User: The target is a cysteine hydrolase from Pseudomonadota, and the site is a largely helical patch with adjoining loops. The binder is a nanobody.

Target sequence: MTGAGSGAGLAALLLVDLQKAFCSEDGTAARNGRDIATCQEAALKCLDLVAAARKGNVPVIWTRMALHSDYSDGGLMIREIIPMVKARGGLREGTPDSDLIPEAAIEARDHVVTKQRYSAFVGTNIEVVLRSLEIGTLIVGGVTTSMCVESTVRDAAQRDYRTIVVREACADWARERHEPALAAMAFGFARIVSLEEAASAIREGKAP

Starting nanobody: EVQLVESGGGLVQAGGSLRLSCVASGIISRSGAMAWYRQPPGNERDWVATIMGKVARYADSVKGRFTVSRDNAKNTLYLQMNSLEPEDTATYYCWDYAKRIWGQGTLVTVSS

This is the structural model for those sequences.
């Protein structure tokens, strides 16, 4: 009964792309030479938010990016923009690369939204889930800050979801992409809050 | 199937050092997250430190004094505890996030 605020719509924790591809040493990001430490740090902080959400009965929604095994759903993104994903066999459905990290400890009541583009709102059922759960506020963490997180936040805000980004729970491959992405989101799309502020509110079933 | 066994606890004087080990009896993910928790007498378990891959986080009460590390070849998680204080007295447990299993604990007593 006390899980989410009624006046601002209910809150959900939205965790973006905490997948082996980005967070594991045997995933394609690490195999491509990316320093994944910042994504691993963000993943651990997202796990803190999950623990808070379990205590506060706040719904947890996970996104994962996954492409058809032959990349037929990759479009211009795969053909022209990031063709190395296909060249390296990344993010294919049915492979470990597309799996959420096992530390997520997904529960049956969680929702997992599979997407083929950066934004969780593009071509997915996320709005069916959000509307069915009567969600008006999204508390967002995940990877990467300037790509899937920012695209999702920008789309959510323009669909009238109150959007809150947890600073320490987001990561990018480079500071020069991470910091401007947070600044841009703060300017016109979302509130940026600390991990402690978010976790404290979420434990009480509230948004920060 | 997988069991975690902590060792290295004991009695130590304030200001001393101790190294705890947590040995896994099965295969543990080399990049997965593992943690140390502690349970002071009569209290709940408190988070101490977590490591994922090479990234470590620490509770404020132990920063600068404790170091978590792992040796993947030995399936072993370590906690190096320096500058021990009586408040560090607790049973120390290791935790595997992915498998959601606890070790049985090892007692650390810090005398003043």
């Amino acid at each position: 009964m006390t899980g989410a605020g009624s006046g601002a719509g209910l809150a959900a924790l939205l965790l973006v792309d905490l997948q082996k591809a980005f967070c594991s040493e045997d995933g394609t990001a690490a195999r491509n030479g990316r320093d994944i430490a910042t994504c691993q740090e963000a993943a651990l902080k997202c796990l803190d938010l999950v623990a808070a959400a379990r205590k506060g009965n706040v719904p947890v929604i996970w996104t994962r990016m996954a492409l058809h095994s032959d990349y037929s759903d990759g479009g211009l993104m795969i053909r022209e923009i990031i063709p190395m994903v296909k060249a390296r066999g990344g993010l294919r459905e049915g492979t470990p690369d597309s799996d959420l990290i096992p530390e997520a400890a997904i529960e049956a009541r969680d929702h997992v939204v599979t997407k083929q583009r950066y934004s969780a709102f593009v071509g997915t059922n996320i709005e069916v889930v959000l509307r069915s759960l009567e969600i008006g506020t999204l508390i967002v963490g995940g990877v990467t800050t300037s790509m899937c997180v920012e695209s999702t936040v920008r789309d959510a805000a323009q669909r009238d979801y109150r959007t809150i980004v947890v600073r320490e729970a987001c990561a990018d491959w480079a500071r020069e992409r991470h910091e401007p992405a947070l600044a841009a989101m703060a300017f016109g799309f979302a509130r940026i809050v600390s991990l402690e502020e978010a976790a404290s509110a979420i434990r009480e079933g509230k948004a920060p | 199937e997988v069991q975690l066994v902590e060792s290295g606890g004991g009695l130590v004087q304030a200001g001393g050092s101790l190294r705890l080990s947590c040995v896994a009896s099965g295969i543990i993910s080399r990049s997965g997250a593992m943690a140390w928790y502690r349970q002071p007498p009569g209290n709940e378990r408190d988070w101490v430190a977590t490591i994922m891959g090479k990234v470590a986080r620490y509770a404020d009460s132990v920063k600068g004094r404790f170091t978590v590390s792992r040796d993947n070849a030995k399936n072993t998680l370590y906690l190096q505890m320096n500058s021990l204080e009586p408040e560090d007295t607790a049973t120390y447990y290791c935790w595997d996030y992915a498998k959601r299993i606890w070790g049985q604990g090892t007692l650390v007593t810090v005398s003043s």

How do the two meet?

Expert: All structures and effects on binding here are presumably sensible estimates from a structure prediction model, and none is a measurement. Numbering runs sequentially along each chain, with no antibody scheme.

In the binder's CDR1, S31 rests against target E25, while A33 touches target E103 and hydrogen-bonds to it through the backbone. In CDR2, T50 meets target L44, M52 lies against Q40 and L44, and V55 covers A37 and E41. Binder R57 runs along target L44 and K45 and forms a salt bridge with D48. In CDR3, Y97 contacts target L47 and E103, and A98 meets P102.

User: Taking that as the working design, what do S31L and Y97D do together?

Expert: They are predicted to diminish binding greatly. The candidate cannot be placed reliably, so its contacts are unknown. Aspartate replaces a ring that lies against target L47 and E103, and could bring negative charge near that glutamate. This is a plausible cause, but the bulkier leucine near target E25 may contribute.

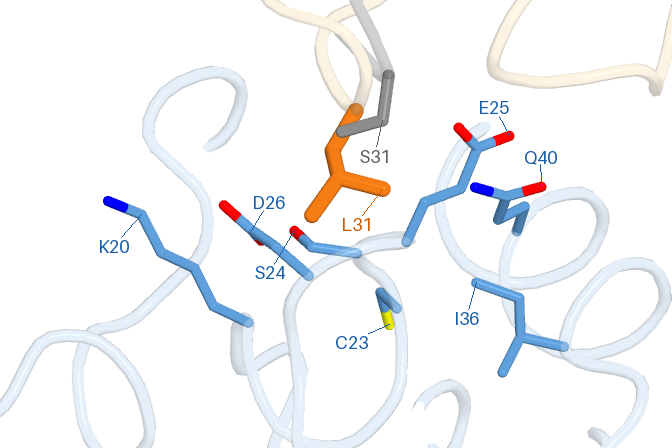
S31L is overlaid on the earlier pose near target E25 and Q40, with the old side chain gray, the new one orange and target residues blue. In every panel, a dashed line is a polar contact in that particular model; the text follows the consensus of the predictions, so the two can differ.

User: What about M52Y in CDR2?

Expert: Predicted affinity increases. Tyrosine keeps methionine's contacts with target Q40 and L44 and also reaches E103. Its broad, rigid ring probably covers this surface better than the flexible methionine chain does. M52Y joins the working design.

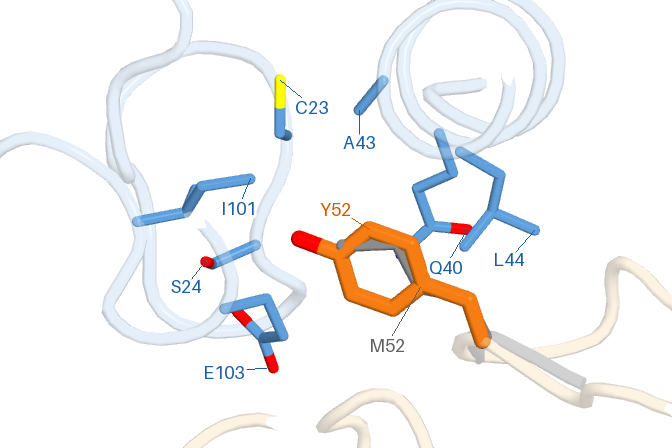
M52Y is shown among target Q40, A43, L44 and E103.

User: How does A33H fare?

Expert: The calculation strongly disfavors it. Binder A33 sits close enough to target E103 for a backbone hydrogen bond, and with histidine no dependable arrangement emerges. Such a close approach may leave too little room for a ring, so alanine stays.

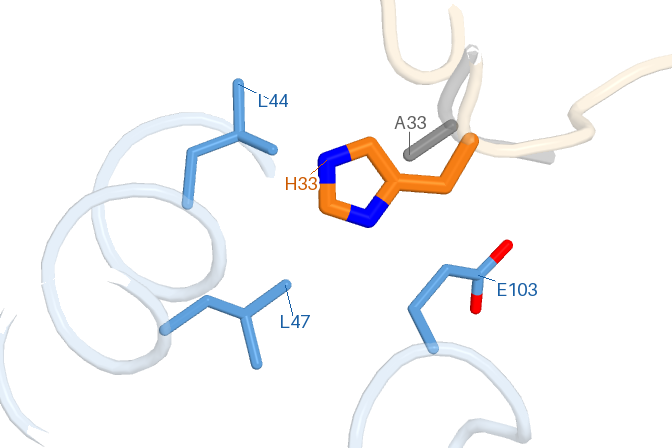
A33H is superimposed on the earlier pose beside target L44, L47 and E103.

User: And G53D?

Expert: Predicted affinity decreases. This CDR2 glycine only grazes target E25 and Q40. Aspartate hydrogen-bonds to Q40 and the backbone of E25, and binder Y52 gains a hydrogen bond to target E103. However, the aspartate also presses a negative charge close to E25. Repulsion and the cost of shedding water may outweigh the added bonds. Glycine is kept.

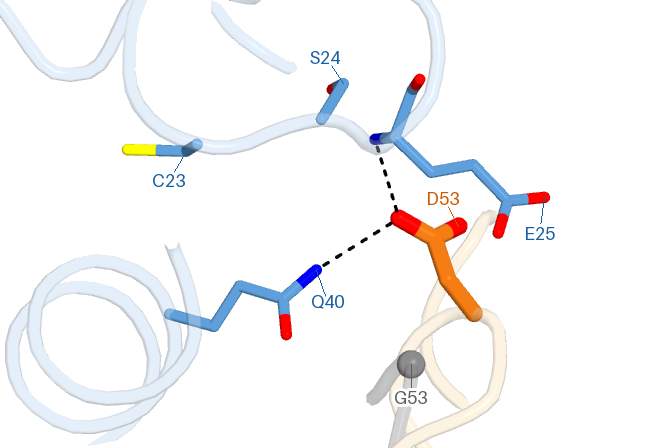
G53D appears with target C23, S24, E25 and Q40.

User: What happens when G32N is paired with Y97D?

Expert: Predicted affinity drops sharply, and neither mutation is retained. In the working design, binder G32 brushes target E103 and Y97 lies against L47 and E103; the candidate has no trustworthy placement. Both candidates carrying Y97D fare similarly, which casts suspicion on the aspartate, although neither isolates it.

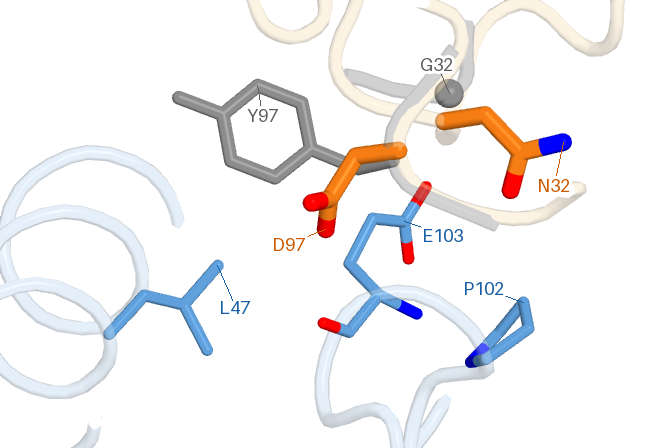
Y97D and G32N are laid onto the earlier pose near target L47, P102 and E103.

User: What is the effect of S31K with G53H?

Expert: This pair is heavily disfavored by the calculation. The original serine and glycine both sit by target E25, so a lysine might seem a natural partner for that acid. Yet the predicted complex is too uncertain to show any such pairing. Crowding by the larger side chains is one possibility, and the working design stands.

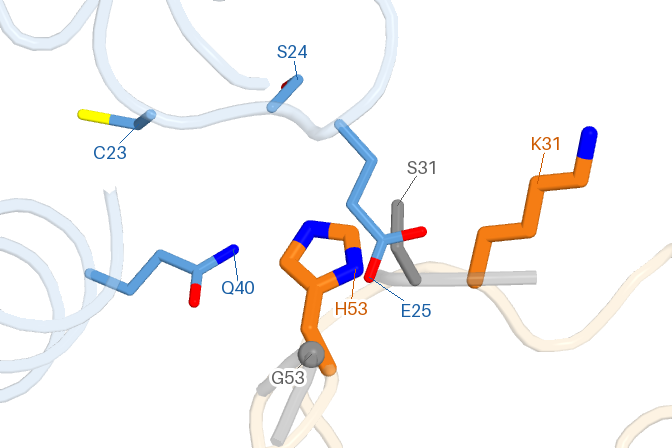
G53H and S31K are drawn with target C23, S24, E25 and Q40.

User: How about A33G and V55G?

Expert: Predicted affinity is essentially unchanged. Binder G33 keeps the backbone hydrogen bond to target E103, which needs no side chain. G55 gives up valine's contacts with target A37 and E41 and only skims L44. Elsewhere, binder S31, T50 and Y97 lose their packing against target E25, L44 and L47, respectively, while binder S29 and the backbones of R30 and S31 gain hydrogen bonds to E25. The gains may offset the losses. Neither mutation is carried forward.

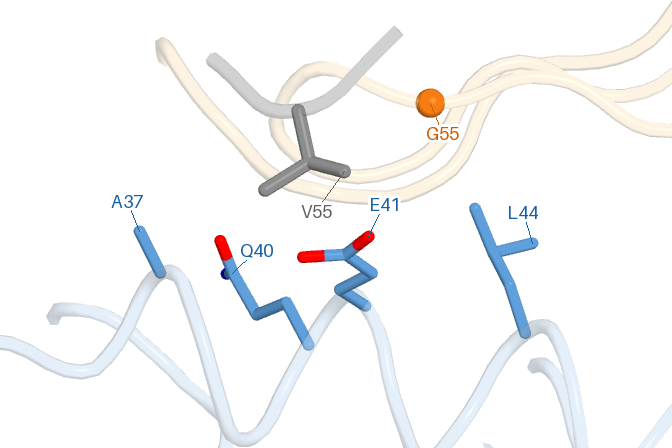
V55G is shown beside target A37, Q40, E41 and L44.

User: What does G53L do?

Expert: It is predicted to diminish binding severely. Glycine's faint contact with target E25 and Q40 gives way to a complex with no reliable geometry. Leucine is uncharged, so repulsion cannot be the whole story at binder position 53. The loop may need glycine's small size or the unusual backbone angles it permits, and glycine remains.

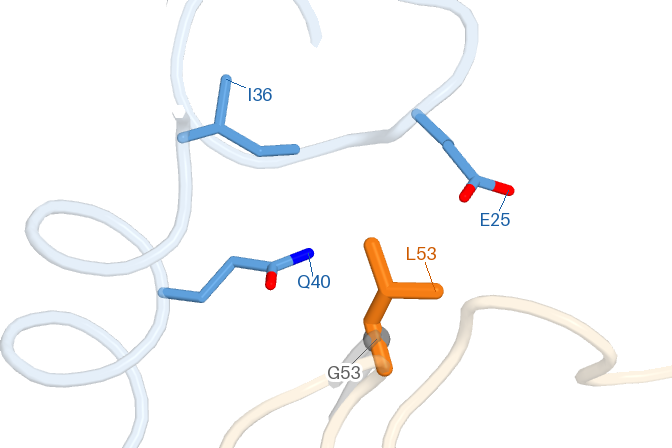
G53L appears near target E25, I36 and Q40.

User: And I28T together with Y52W?

Expert: This candidate is predicted to boost binding. Binder position 28, in CDR1, makes no lasting target contact as either residue. Tryptophan at 52 retains the contacts with target Q40, L44 and E103 and adds C23, A43 and I101. Its larger ring system seems to reach nonpolar surface that tyrosine misses, though a contribution from I28T cannot be excluded. Both mutations enter the working design.

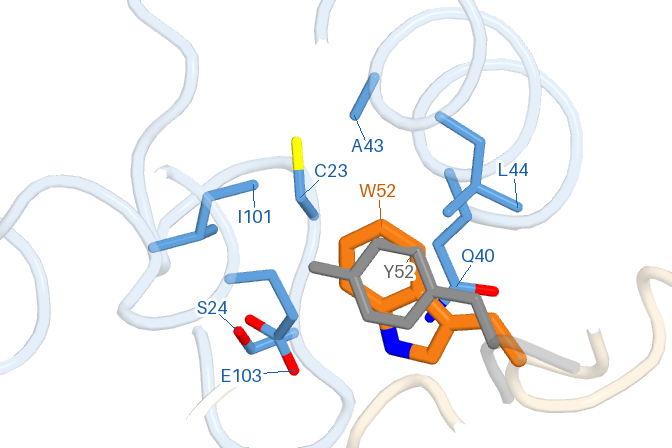
Y52W is shown among target C23, Q40, A43, L44, I101 and E103.

User: What follows from Y97F and R100L in CDR3?

Expert: A large decrease in predicted affinity follows, so both are set aside. Phenylalanine still touches target L47 and E103, and leucine touches A105 just as arginine does. The contacts do not explain the result. The binder loses a hydroxyl and a positive charge, and either might matter.

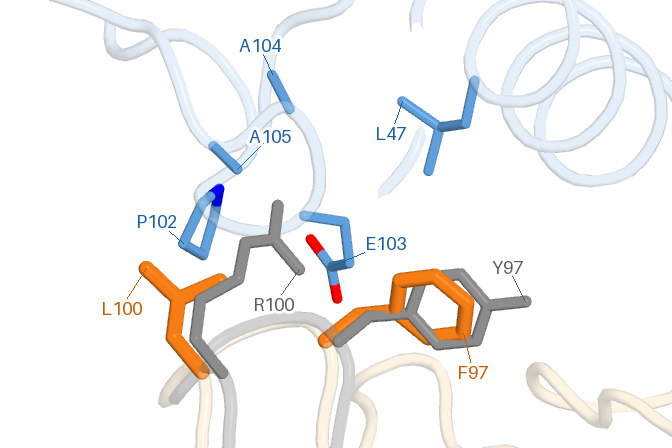
Y97F and R100L are drawn with target L47, P102, E103 and A105.

User: How does G32K compare with the working design?

Expert: The calculation disfavors it, and glycine stays. Like glycine, the lysine in CDR1 makes only glancing contact with target E103, and no salt bridge appears. The contacts leave the loss unexplained, but they illustrate that a positive residue near an acid need not pair with it.

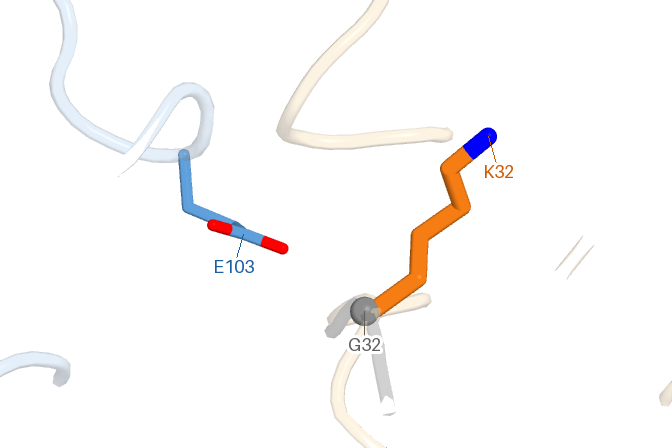
G32K is shown next to target E103.

User: What about S31T plus R57A?

Expert: Together they are predicted to diminish binding. Threonine preserves serine's contact with target E25, whereas alanine loses both arginine's packing against L44 and its salt bridge with D48. Arginine suits that spot because its long stem can lie on a leucine while its tip meets an acid. Its removal is the likelier cause, though the mutations are not separated. Neither is kept.

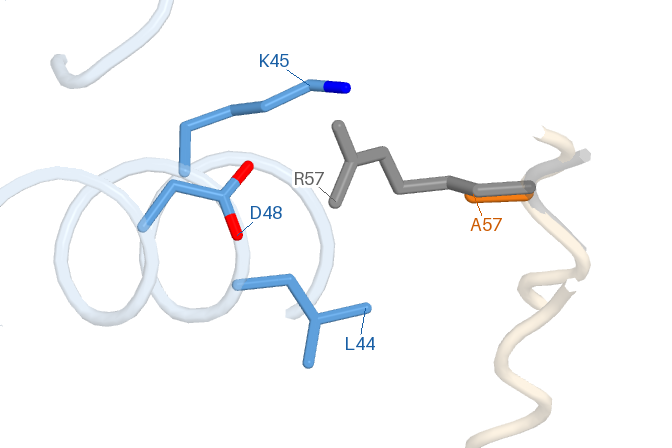
R57A appears with target L44, K45 and D48.

User: And V55P?

Expert: Predicted affinity falls steeply. Valine lies against target A37 and E41, while proline scarcely reaches A37. Binder R57 also switches its salt bridge from target D48 to E41, and Y97 picks up target L44. Proline constrains the backbone and may reshape CDR2. Since the candidate containing V55G holds level, that distortion seems a better explanation than lost valine contacts alone. Valine is retained.

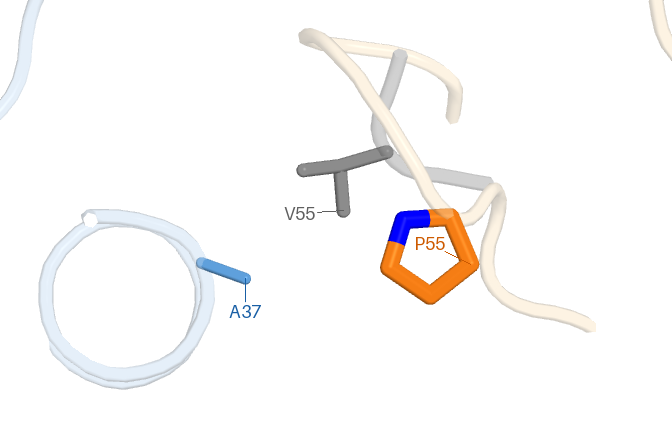
V55P is shown near target A37, with the old binder overlaid on the new pose.

User: What do S31A and G53R do?

Expert: They are strongly disfavored by the calculation and are not adopted. Alanine maintains serine's contact with target E25, and arginine turns glycine's light touch into packing and a salt bridge with E25. Those contacts do not account for the loss. The result does fit a need for glycine at binder position 53, although S31A may share responsibility.

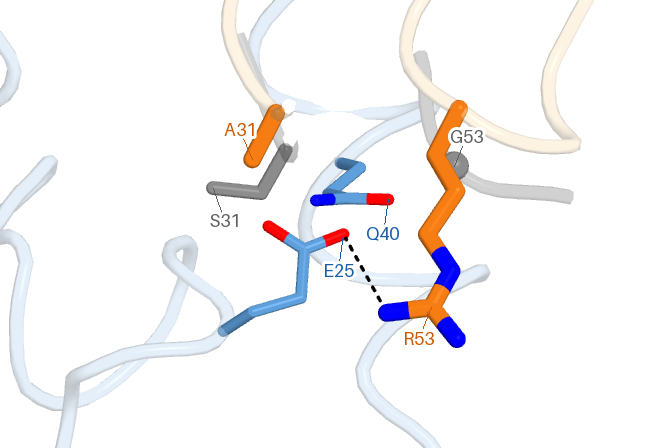
G53R and S31A are drawn beside target E25 and Q40.

User: How does S31G fare alone?

Expert: Predicted binding holds about steady. Serine rests against target E25 and glycine hardly meets it, suggesting that this side-chain contact contributes little. The working design keeps serine.

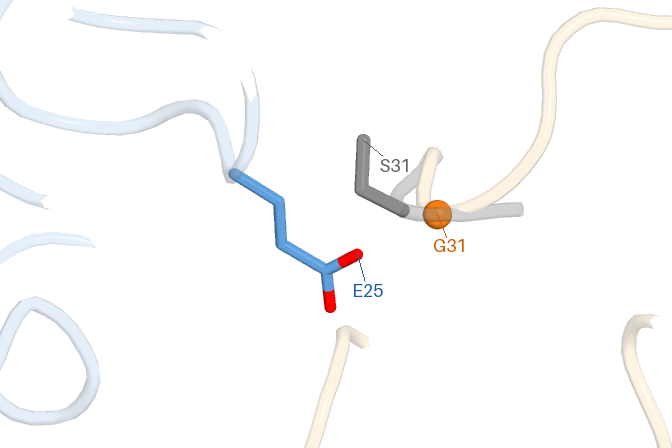
S31G appears alongside target E25.

User: What is the effect of W52L?

Expert: It is predicted to diminish binding greatly. Leucine holds on to target Q40 and L44 but loses C23, A43, I101 and E103. Binder V55 gains contact with target Q40, while S31 loses its packing against E25. This single mutation shows that the tryptophan matters in the predictions: being hydrophobic is apparently insufficient without the breadth to span the patch. W52 stays.

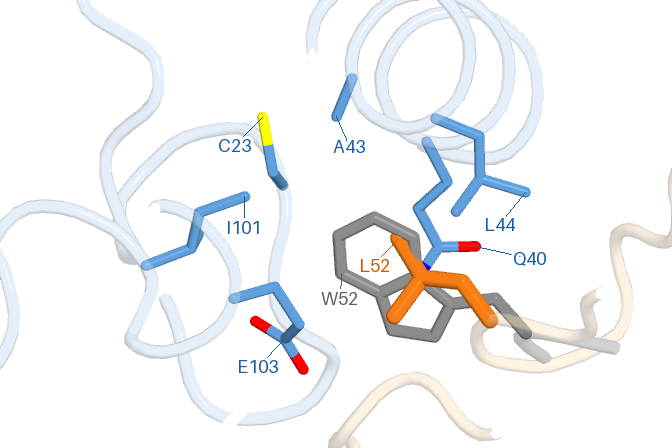
W52L is shown among target C23, Q40, A43, L44, I101 and E103.

User: And W52Y with R100G?

Expert: Predicted affinity decreases by a wide margin, and neither is kept. Tyrosine reaches target Q40, L44 and E103 but misses C23, A43 and I101. Glycine gives up arginine's contact with target A105, and binder S31 no longer rests on E25. The smaller ring probably costs something, and both candidates that replace R100 fare poorly, but the shares cannot be separated here.

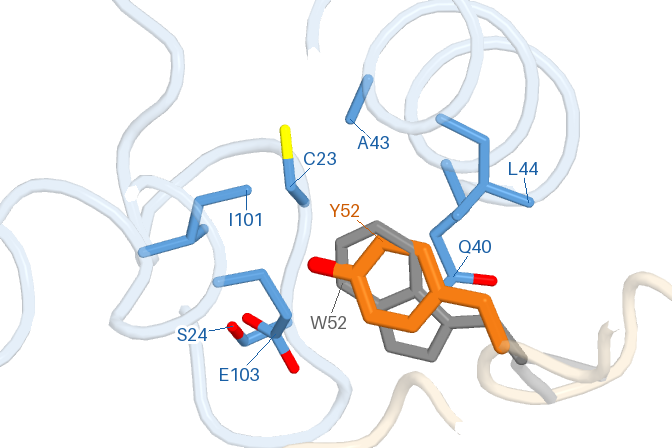
W52Y is drawn with target C23, Q40, A43, L44, I101 and E103.

User: Which design comes out best overall?

Expert: The working design, carrying I28T and M52W relative to the start, is the best. Its predicted affinity is far higher than the starting nanobody's, and its interface is modelled with confidence.

Final sequence: EVQLVESGGGLVQAGGSLRLSCVASGITSRSGAMAWYRQPPGNERDWVATIWGKVARYADSVKGRFTVSRDNAKNTLYLQMNSLEPEDTATYYCWDYAKRIWGQGTLVTVSS

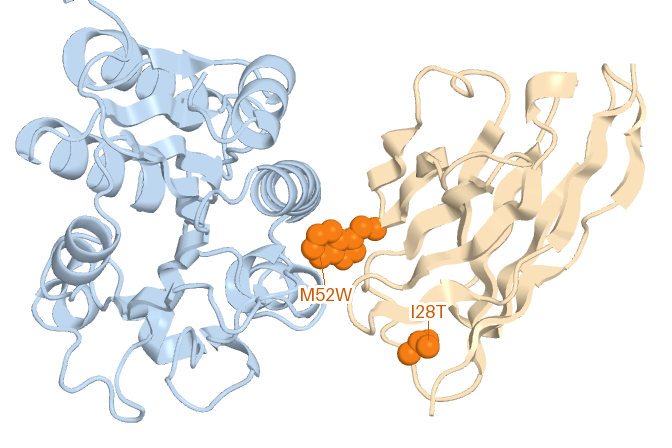
The whole final complex is shown with the target pale blue, the binder pale orange and the side chains that differ from the start as orange spheres.

User: What does this target want from a binder?

Expert: Most clearly, the predictions favor a broad aromatic side chain at binder position 52, with tryptophan spanning target C23, Q40, A43, L44, I101 and E103. They also favor small residues nearby: glycine at binder positions 53 and 32, and alanine, or possibly glycine, at 33, whose backbone bonds to target E103.

On the less direct evidence of paired mutations, they favor keeping binder R57 against target L44 and D48, Y97 against L47 and E103, and R100 by A105. Binder T50, V55 and A98 supply the surrounding packing, while position 31 accepts serine or glycine.

The changes to avoid are a smaller side chain at 52, bulk at 32, 33 or 53, proline at 55 and probably an acid at 97. Added hydrogen bonds or salt bridges to target E25 bring no predicted gain in these candidates; the calculation favors fuller coverage of the surface around target A43, L44 and I101.